The target is a SycD family type III secretion system chaperone from Gammaproteobacteria.

Target sequence: MKEHEFETLQEYLQQGGSIKMLGDIDQHDLDLLSRYGSQLMNYGDYEGAKRIFYLLMRVDQWNSDYFFALGTCCQQLKQHEEAIFCFSRAGIINIEDPRSPYYAGKSYLEVGNIHYAAKSFQAAIRVCNCHSDNNWDEIAQLAKQALAPLLKEVQDV

Starting binder sequence: MSDYFEELEELYEEIVQMVKNGEDIDDIDEVLDEFDEEFELIYQELGLDIDDDDEFEAFKEEVKESIKEGKLIDLEEILKRLNN

Structure prediction before any mutation:
Amino acid sequence: MKEHEFETLQEYLQQGGSIKMLGDIDQHDLDLLSRYGSQLMNYGDYEGAKRIFYLLMRVDQWNSDYFFALGTCCQQLKQHEEAIFCFSRAGIINIEDPRSPYYAGKSYLEVGNIHYAAKSFQAAIRVCNCHSDNNWDEIAQLAKQALAPLLKEVQDV
Amino acid sequence: MSDYFEELEELYEEIVQMVKNGEDIDDIDEVLDEFDEEFELIYQELGLDIDDDDEFEAFKEEVKESIKEGKLIDLEEILKRLNN
């Protein structure tokens, strides 16, 4: 019996270890599946793409690109609560990328949560300012444009 | 790969091969269902939570613990910075 191995594996996974690191999972195969998921999205098969990126996320939960793609699929499927969850996880994993809070904000708008939409767009702007050497000017401008009417609406209500 | 994950790895490799062969997504989806079932069984046997609808706090705590050596800051903390 592998009782010691079981306990070691359990601790590893509880601490956030990935199946990718445990197995002989080739990055080339993960990249192949990622491209396939992207092709499904390009063809408008967001349900199929979501299934592929969900697999990728379970195999390597620390790749923010998989969560970001999942969020995009969910957003296209009008599953905005799930999209917000995915974009939030992507943002936690890759704090330097302001696109995650920006797209979370868009989904908050779709569900009518003006307060959190504004907070999300403000977070995107903050990340852009903290990493100005990464050329995030376009995301910053989009987030500011989205934020402006929300601040007026809160004041008018 | 650990013998504990042997069936999961075989299903993964089958999915990869089906994609390489250009098989229909509906056929791949059946193997994806088998992968999901095996994944849940293994995690359940290990006493691990897989998913719930309100995972923000659980995921946040897991990420914090995993990244004490890393670069991640949670989304709630970013939002707090903007409200100050």

All structures and binding effects described here were predicted by computation, and none was measured.

With the starting binder as the reference, the first step combined Val16Asn and Asn83Asp, and the pair came out behind in the prediction. Val16, in binder helix 1, had rested against target Asp29 and Leu33, whereas Asn83 had no stable contact. The variant could not be placed reliably on the target. A polar amide probably suits the surface of Leu33 poorly, although the two mutations were not tested separately. Neither was kept.

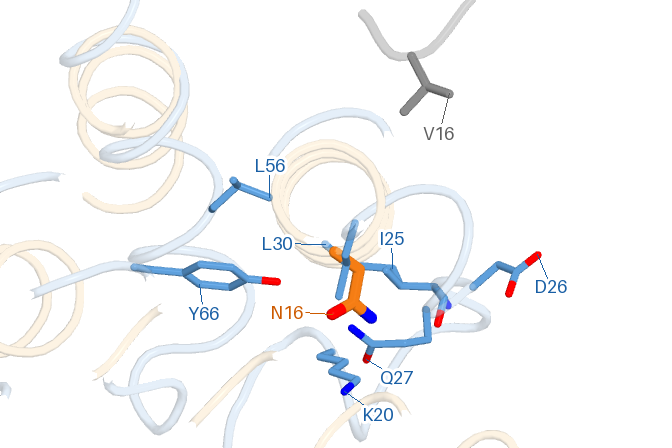
Val16Asn is overlaid on the earlier pose near target Ile25 and Leu30, with the old side chain gray, the new one orange and target residues blue. Dashes in these pictures mark polar contacts in a single prediction; the text follows the consensus of the predictions, so the two can differ.

Asp74Glu, in binder helix 4, left computed binding about the same. The pose shifted, but neither the shorter acid nor the longer one held a contact with the target. The reference retained Asp74.

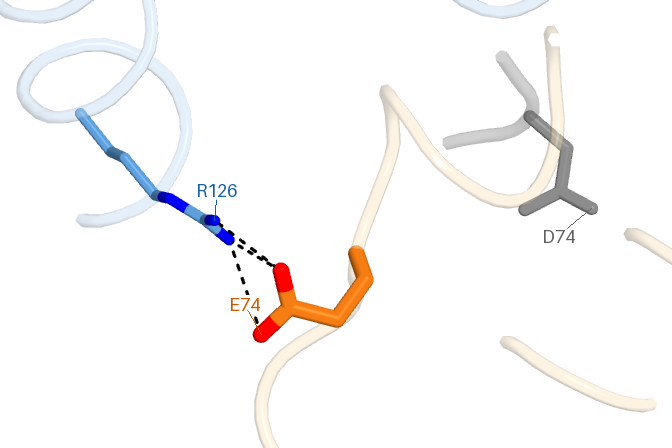
Asp74Glu is shown near target Arg126, with the old binder laid onto the new pose.

Val19Tyr was predicted to weaken binding greatly. This helix 1 valine had nestled against target Leu32, Leu33 and Tyr36, and with tyrosine no dependable pose emerged. The site probably fits a compact nonpolar group and lacks room for a phenol ring. The mutation was discarded.

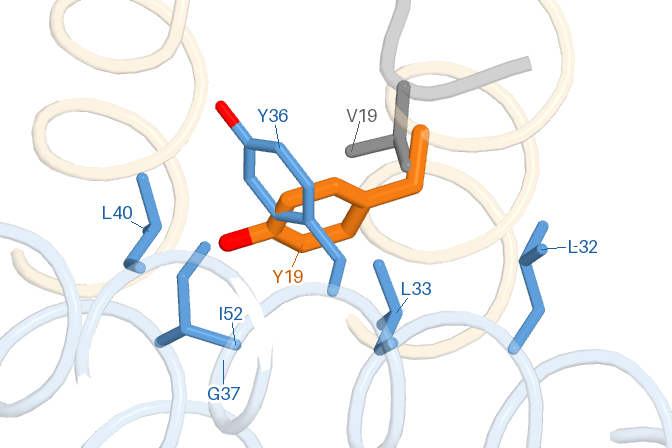
Val19Tyr is overlaid on the earlier pose beside target Leu32, Leu33 and Tyr36.

The next step, Leu72Phe, had an essentially neutral predicted effect. The leucine in helix 4 had touched target Ile92. Phenylalanine instead lay against target His115, Tyr116 and Lys119, with a backbone hydrogen bond to Tyr116. The new contacts apparently offered no net advantage over the old one, and the reference stood.

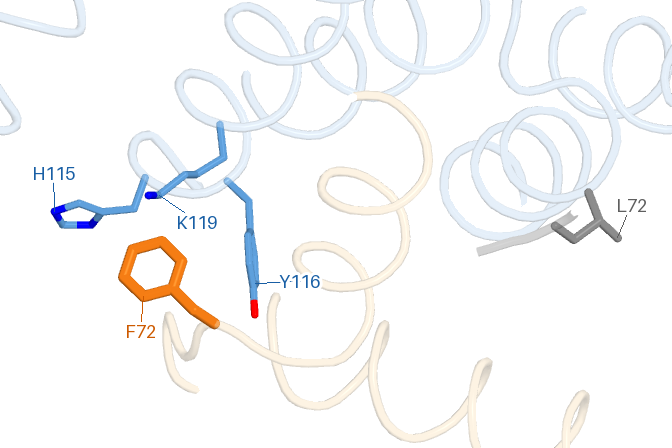
Leu72Phe appears in the new pose with target His115, Tyr116 and Lys119.

With Tyr12Lys, computed binding went down sharply. The tyrosine in helix 1 had covered a hydrophobic patch formed by target Ile25, Leu30 and Leu33, and the lysine variant had no well-defined placement. Exchanging a broad ring for a flexible, charged chain likely sacrificed packing while bringing a charge onto a nonpolar surface. The binder kept its tyrosine.

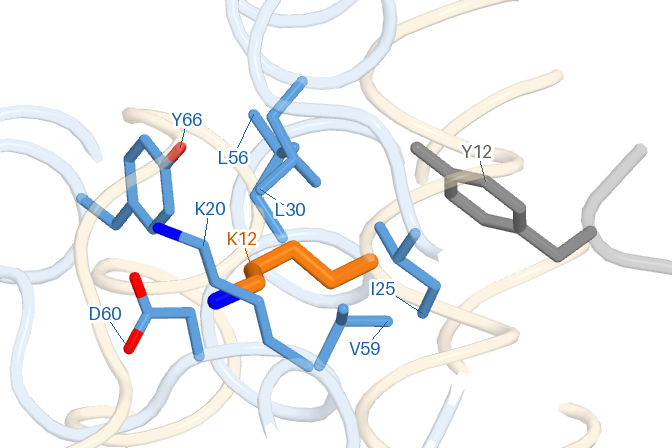
Tyr12Lys is superimposed on the earlier pose near target Ile25, Leu30 and Val59.

Leu8Val made the modelled interface deteriorate. Binder Leu8 had only grazed target Ile19, yet the variant could not be positioned with confidence, so direct contacts do not explain the result. Valine, being shorter and less favorable in a helix, may have supported helix 1 less well. It was not adopted.

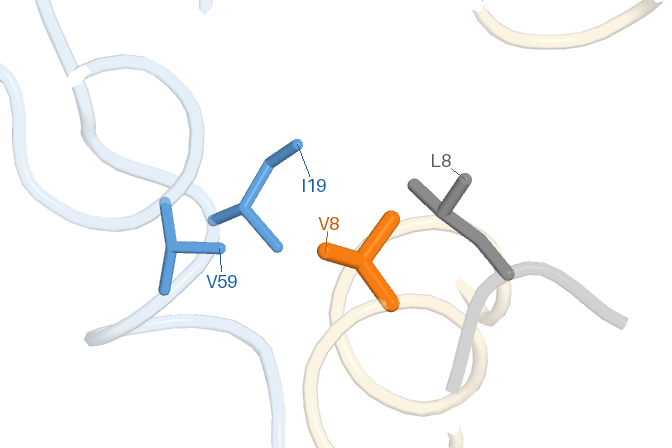
Leu8Val is overlaid on the earlier pose with target Ile19 and Val59.

Leu79Glu came out about level with the reference in the prediction. In helix 4, leucine had leaned on target Ala123, while glutamate found no lasting partner. That contact therefore seemed to contribute little in this pose, and the reference was unchanged.

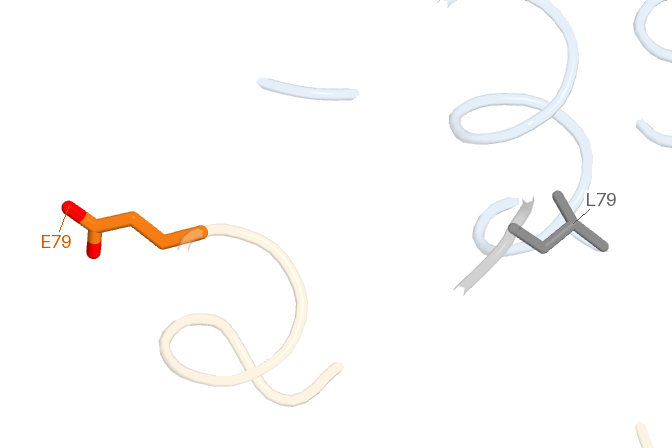
Leu79Glu is shown in the new pose, with no target residue near enough to draw.

Phe59Arg was predicted to strengthen binding. The phenylalanine, in a binder loop, had made no persistent target contact. Arginine formed a hydrogen bond to the backbone of target Leu13 and lay against Gln14 and Trp62. Its long chain and hydrogen-bond donors plausibly suited a site offering both a packing surface and a backbone carbonyl.

The pose also shifted, so the benefit may not have been purely local. Binder Asp36 exchanged its salt bridge to target Arg58 for contact with Tyr54, binder Ile50 met target Arg58, and binder Asp51 gained a backbone hydrogen bond to target Arg89. This variant became the reference.

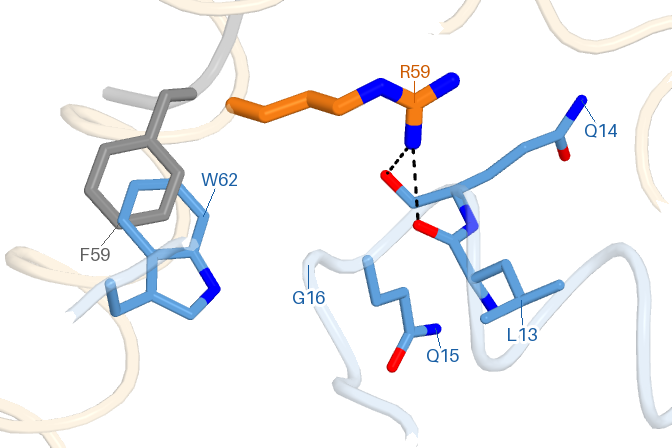
Phe59Arg appears in the new pose among target Leu13, Gln14 and Trp62.

Arg81Ser and Leu82Val were then introduced together, and the predicted effect was negative. In the reference, helix 4 now lay near the target's N-terminus, with binder Arg81 against target Thr8 and binder Leu82 against Thr8 and Leu9. Neither replacement maintained these contacts, perhaps for lack of reach. The pose moved as well, and target Arg58 lost binder Ile50 and Asp51 as partners while regaining Asp36. The loss could not be assigned to either mutation alone, and both were dropped.

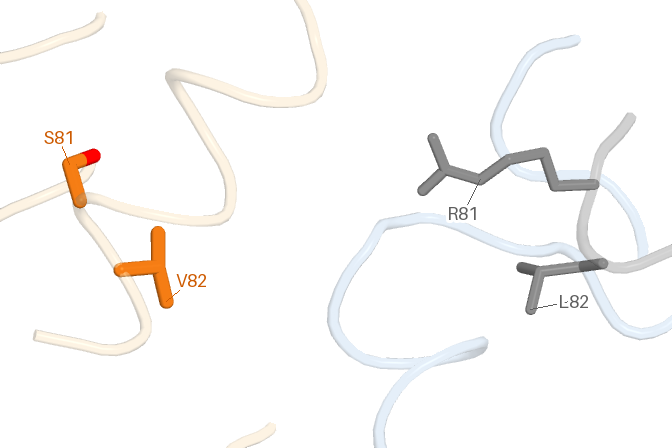
Arg81Ser and Leu82Val are shown in the new pose, with no target residue close enough to include.

Computed binding went up with Leu79Lys. Binder Leu79 had by now been resting on target Met21 and Leu22. Lysine preserved the Leu22 contact and added a salt bridge to target Asp24, suggesting that its hydrocarbon stem and charged tip suited the border between nonpolar and acidic surfaces. The neutral prediction for glutamate here had come from a different pose.

Nearby, binder Leu75 reached target Met21 and binder Leu82 reached target Leu22, although binder Ile25, Asp36 and Ile50 gave up some packing. Asp36 also recovered its salt bridge to target Arg58. Lys79 joined Arg59 in the reference.

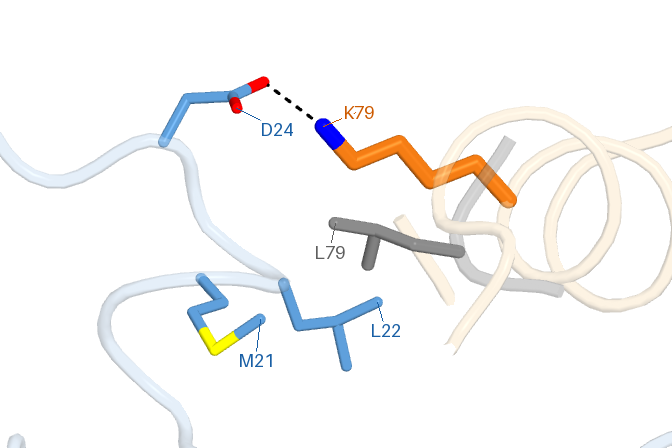
Leu79Lys is shown with target Met21, Leu22 and Asp24.

The following step paired Asp29Ile with Leu48Ile, and the modelled interface improved. Binder Asp29, in helix 2, had formed a salt bridge with target Arg51, which isoleucine merely brushed. At loop position 48, isoleucine touched target Leu13 and Gln14 just as leucine had. Elsewhere, binder Asp51 replaced Asp36 as a partner of target Arg58 and met target Phe85, while Asp36 returned to target Tyr54. The local contacts do not account for the gain, and neither mutation was isolated. Both were carried forward.

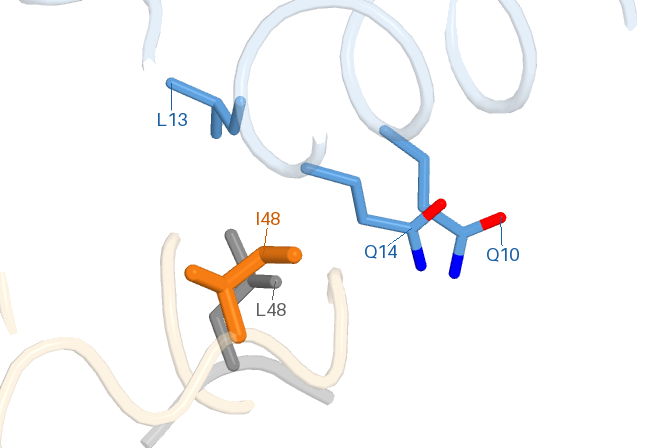
Leu48Ile is shown beside target Gln10, Leu13 and Gln14.

Leu32Ile made little difference to predicted binding. The helix 2 leucine had contacted target Arg51 and Leu55, whereas its isomer reached only Arg51. Binder Tyr12 picked up target Asp29, and binder Asp51 lost its salt bridge to target Arg58. The site seemed to tolerate altered branching, but the reference kept leucine.

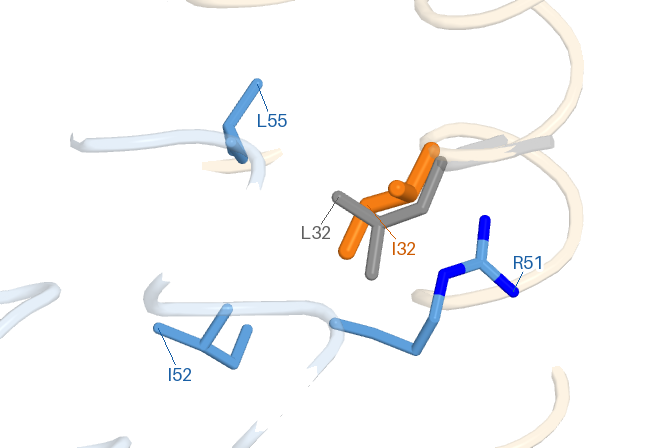
Leu32Ile is shown with target Arg51, Ile52 and Leu55.

After Leu82Ile, the modelled interface was about as good as before. Leucine had touched target Glu5, Thr8, Leu9 and Leu22. Isoleucine retained Thr8 and Leu9, and binder Asp3 lost a backbone hydrogen bond to target Glu5. The retained contacts, absent in the earlier variant containing valine, may be the more useful ones. The mutation was not taken up.

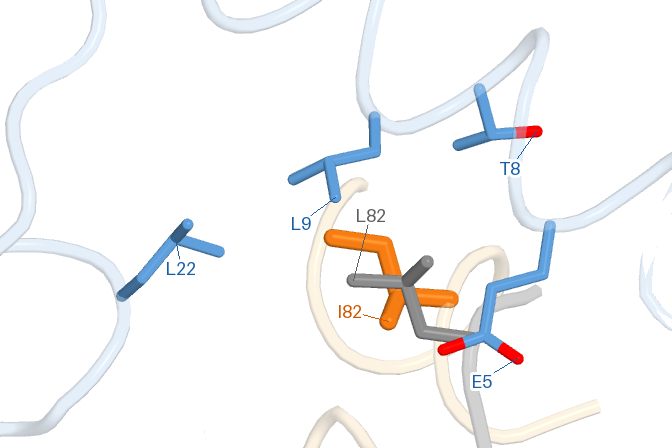
Leu82Ile is shown near target Glu5, Thr8, Leu9 and Leu22.

Phe39Tyr came out neither clearly ahead nor behind in the prediction. Either ring at this helix 2 position lay against target Ile19 and Arg58, so the added hydroxyl appeared to be tolerated without benefit. Among the accompanying changes, target Arg58 switched from binder Asp51 back to Asp36. Phe39 remained in the reference.

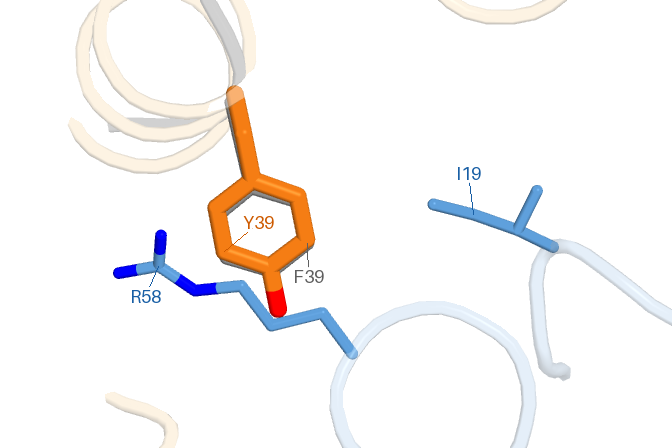
Phe39Tyr is shown alongside target Ile19 and Arg58.

For Glu9Phe together with Lys60Pro, the predicted effect was positive. Glu9, in helix 1, had only skimmed target Gly23, while phenylalanine spread across target Ile19, Leu22, Gly23 and Ile25. Lys60, in helix 3, had contacted target Trp62 and Ile92 and hydrogen-bonded to the Ile92 backbone, but proline kept no steady contact. The pose shifted, bringing binder Leu75 against target Gln15 and Gly16. Covering more hydrophobic surface with Phe9 is a plausible explanation, though an effect of proline on the binder's shape cannot be excluded. Both mutations entered the reference.

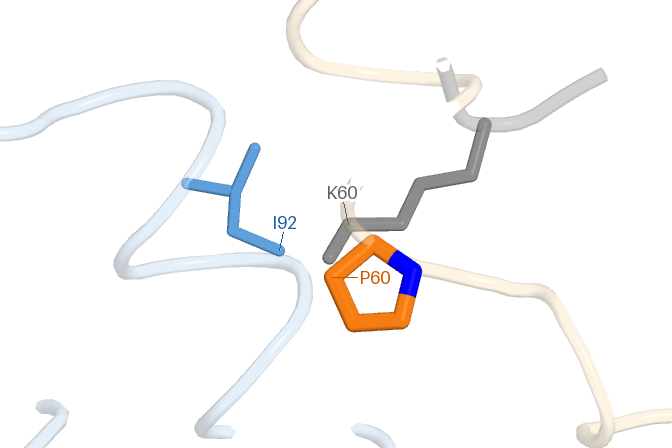
Lys60Pro is shown near target Ile92, with the old binder laid onto the new pose.

Leu46Ala sent computed binding down. The helix 2 leucine had packed against target Phe6 and Leu9 and made a backbone hydrogen bond to Gln10, whereas alanine scarcely reached Phe6 and Gln10. As the pose moved, binder Phe5, Phe9 and Leu75 lost contact with target Leu13, Leu22 and Gln15, respectively. A methyl group was probably too small to hold this part of the interface in place, and Leu46 was retained.

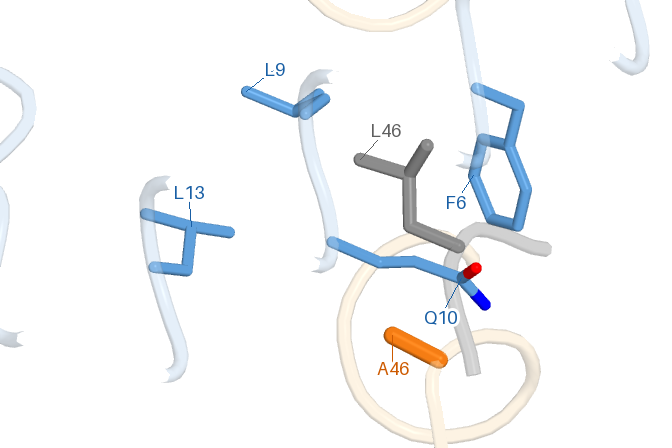
Leu46Ala is shown with target Phe6, Leu9, Gln10 and Leu13.

The best design overall carried Glu9Phe, Asp29Ile, Leu48Ile, Phe59Arg, Lys60Pro and Leu79Lys. It came out far ahead of the starting binder in the prediction, with a confidently modelled interface.

Final binder sequence: MSDYFEELFELYEEIVQMVKNGEDIDDIIEVLDEFDEEFELIYQELGIDIDDDDEFEARPEEVKESIKEGKLIDLEEIKKRLNN

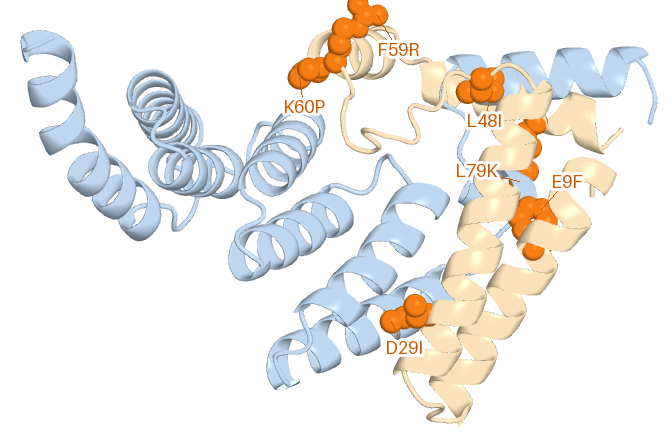
The whole final complex is shown with the target pale blue, the binder pale orange and the side chains that differ from the start as orange spheres.

Against this target, the predictions favor a closely fitted hydrophobic face on binder helix 1. Aromatic Phe5, Phe9 and Tyr12 covered a target surface that includes Ile19, Leu22, Ile25 and Leu30, while compact Val16 and Val19 sat against target Leu33. In helix 2, they favor a substantial nonpolar side chain at position 46, facing target Phe6 and Leu9. Complementary charges accompanied this packing, with binder Asp33, Asp36 and Glu40 facing target Arg51 and Arg58, although the salt bridge from binder position 29 was dispensable.

In helix 4, the predictions favor lysine at position 79 near target Asp24 and accept leucine or isoleucine at 82. They also preferred arginine to phenylalanine at 59, though Arg59 had no steady target contact in the final model. They argue against lysine at binder position 12, a bulky ring at 19 and shorter side chains at 8 or 46. Less certainly, because the mutations came in pairs, they disfavor a polar residue at 16 and shortening positions 81 and 82.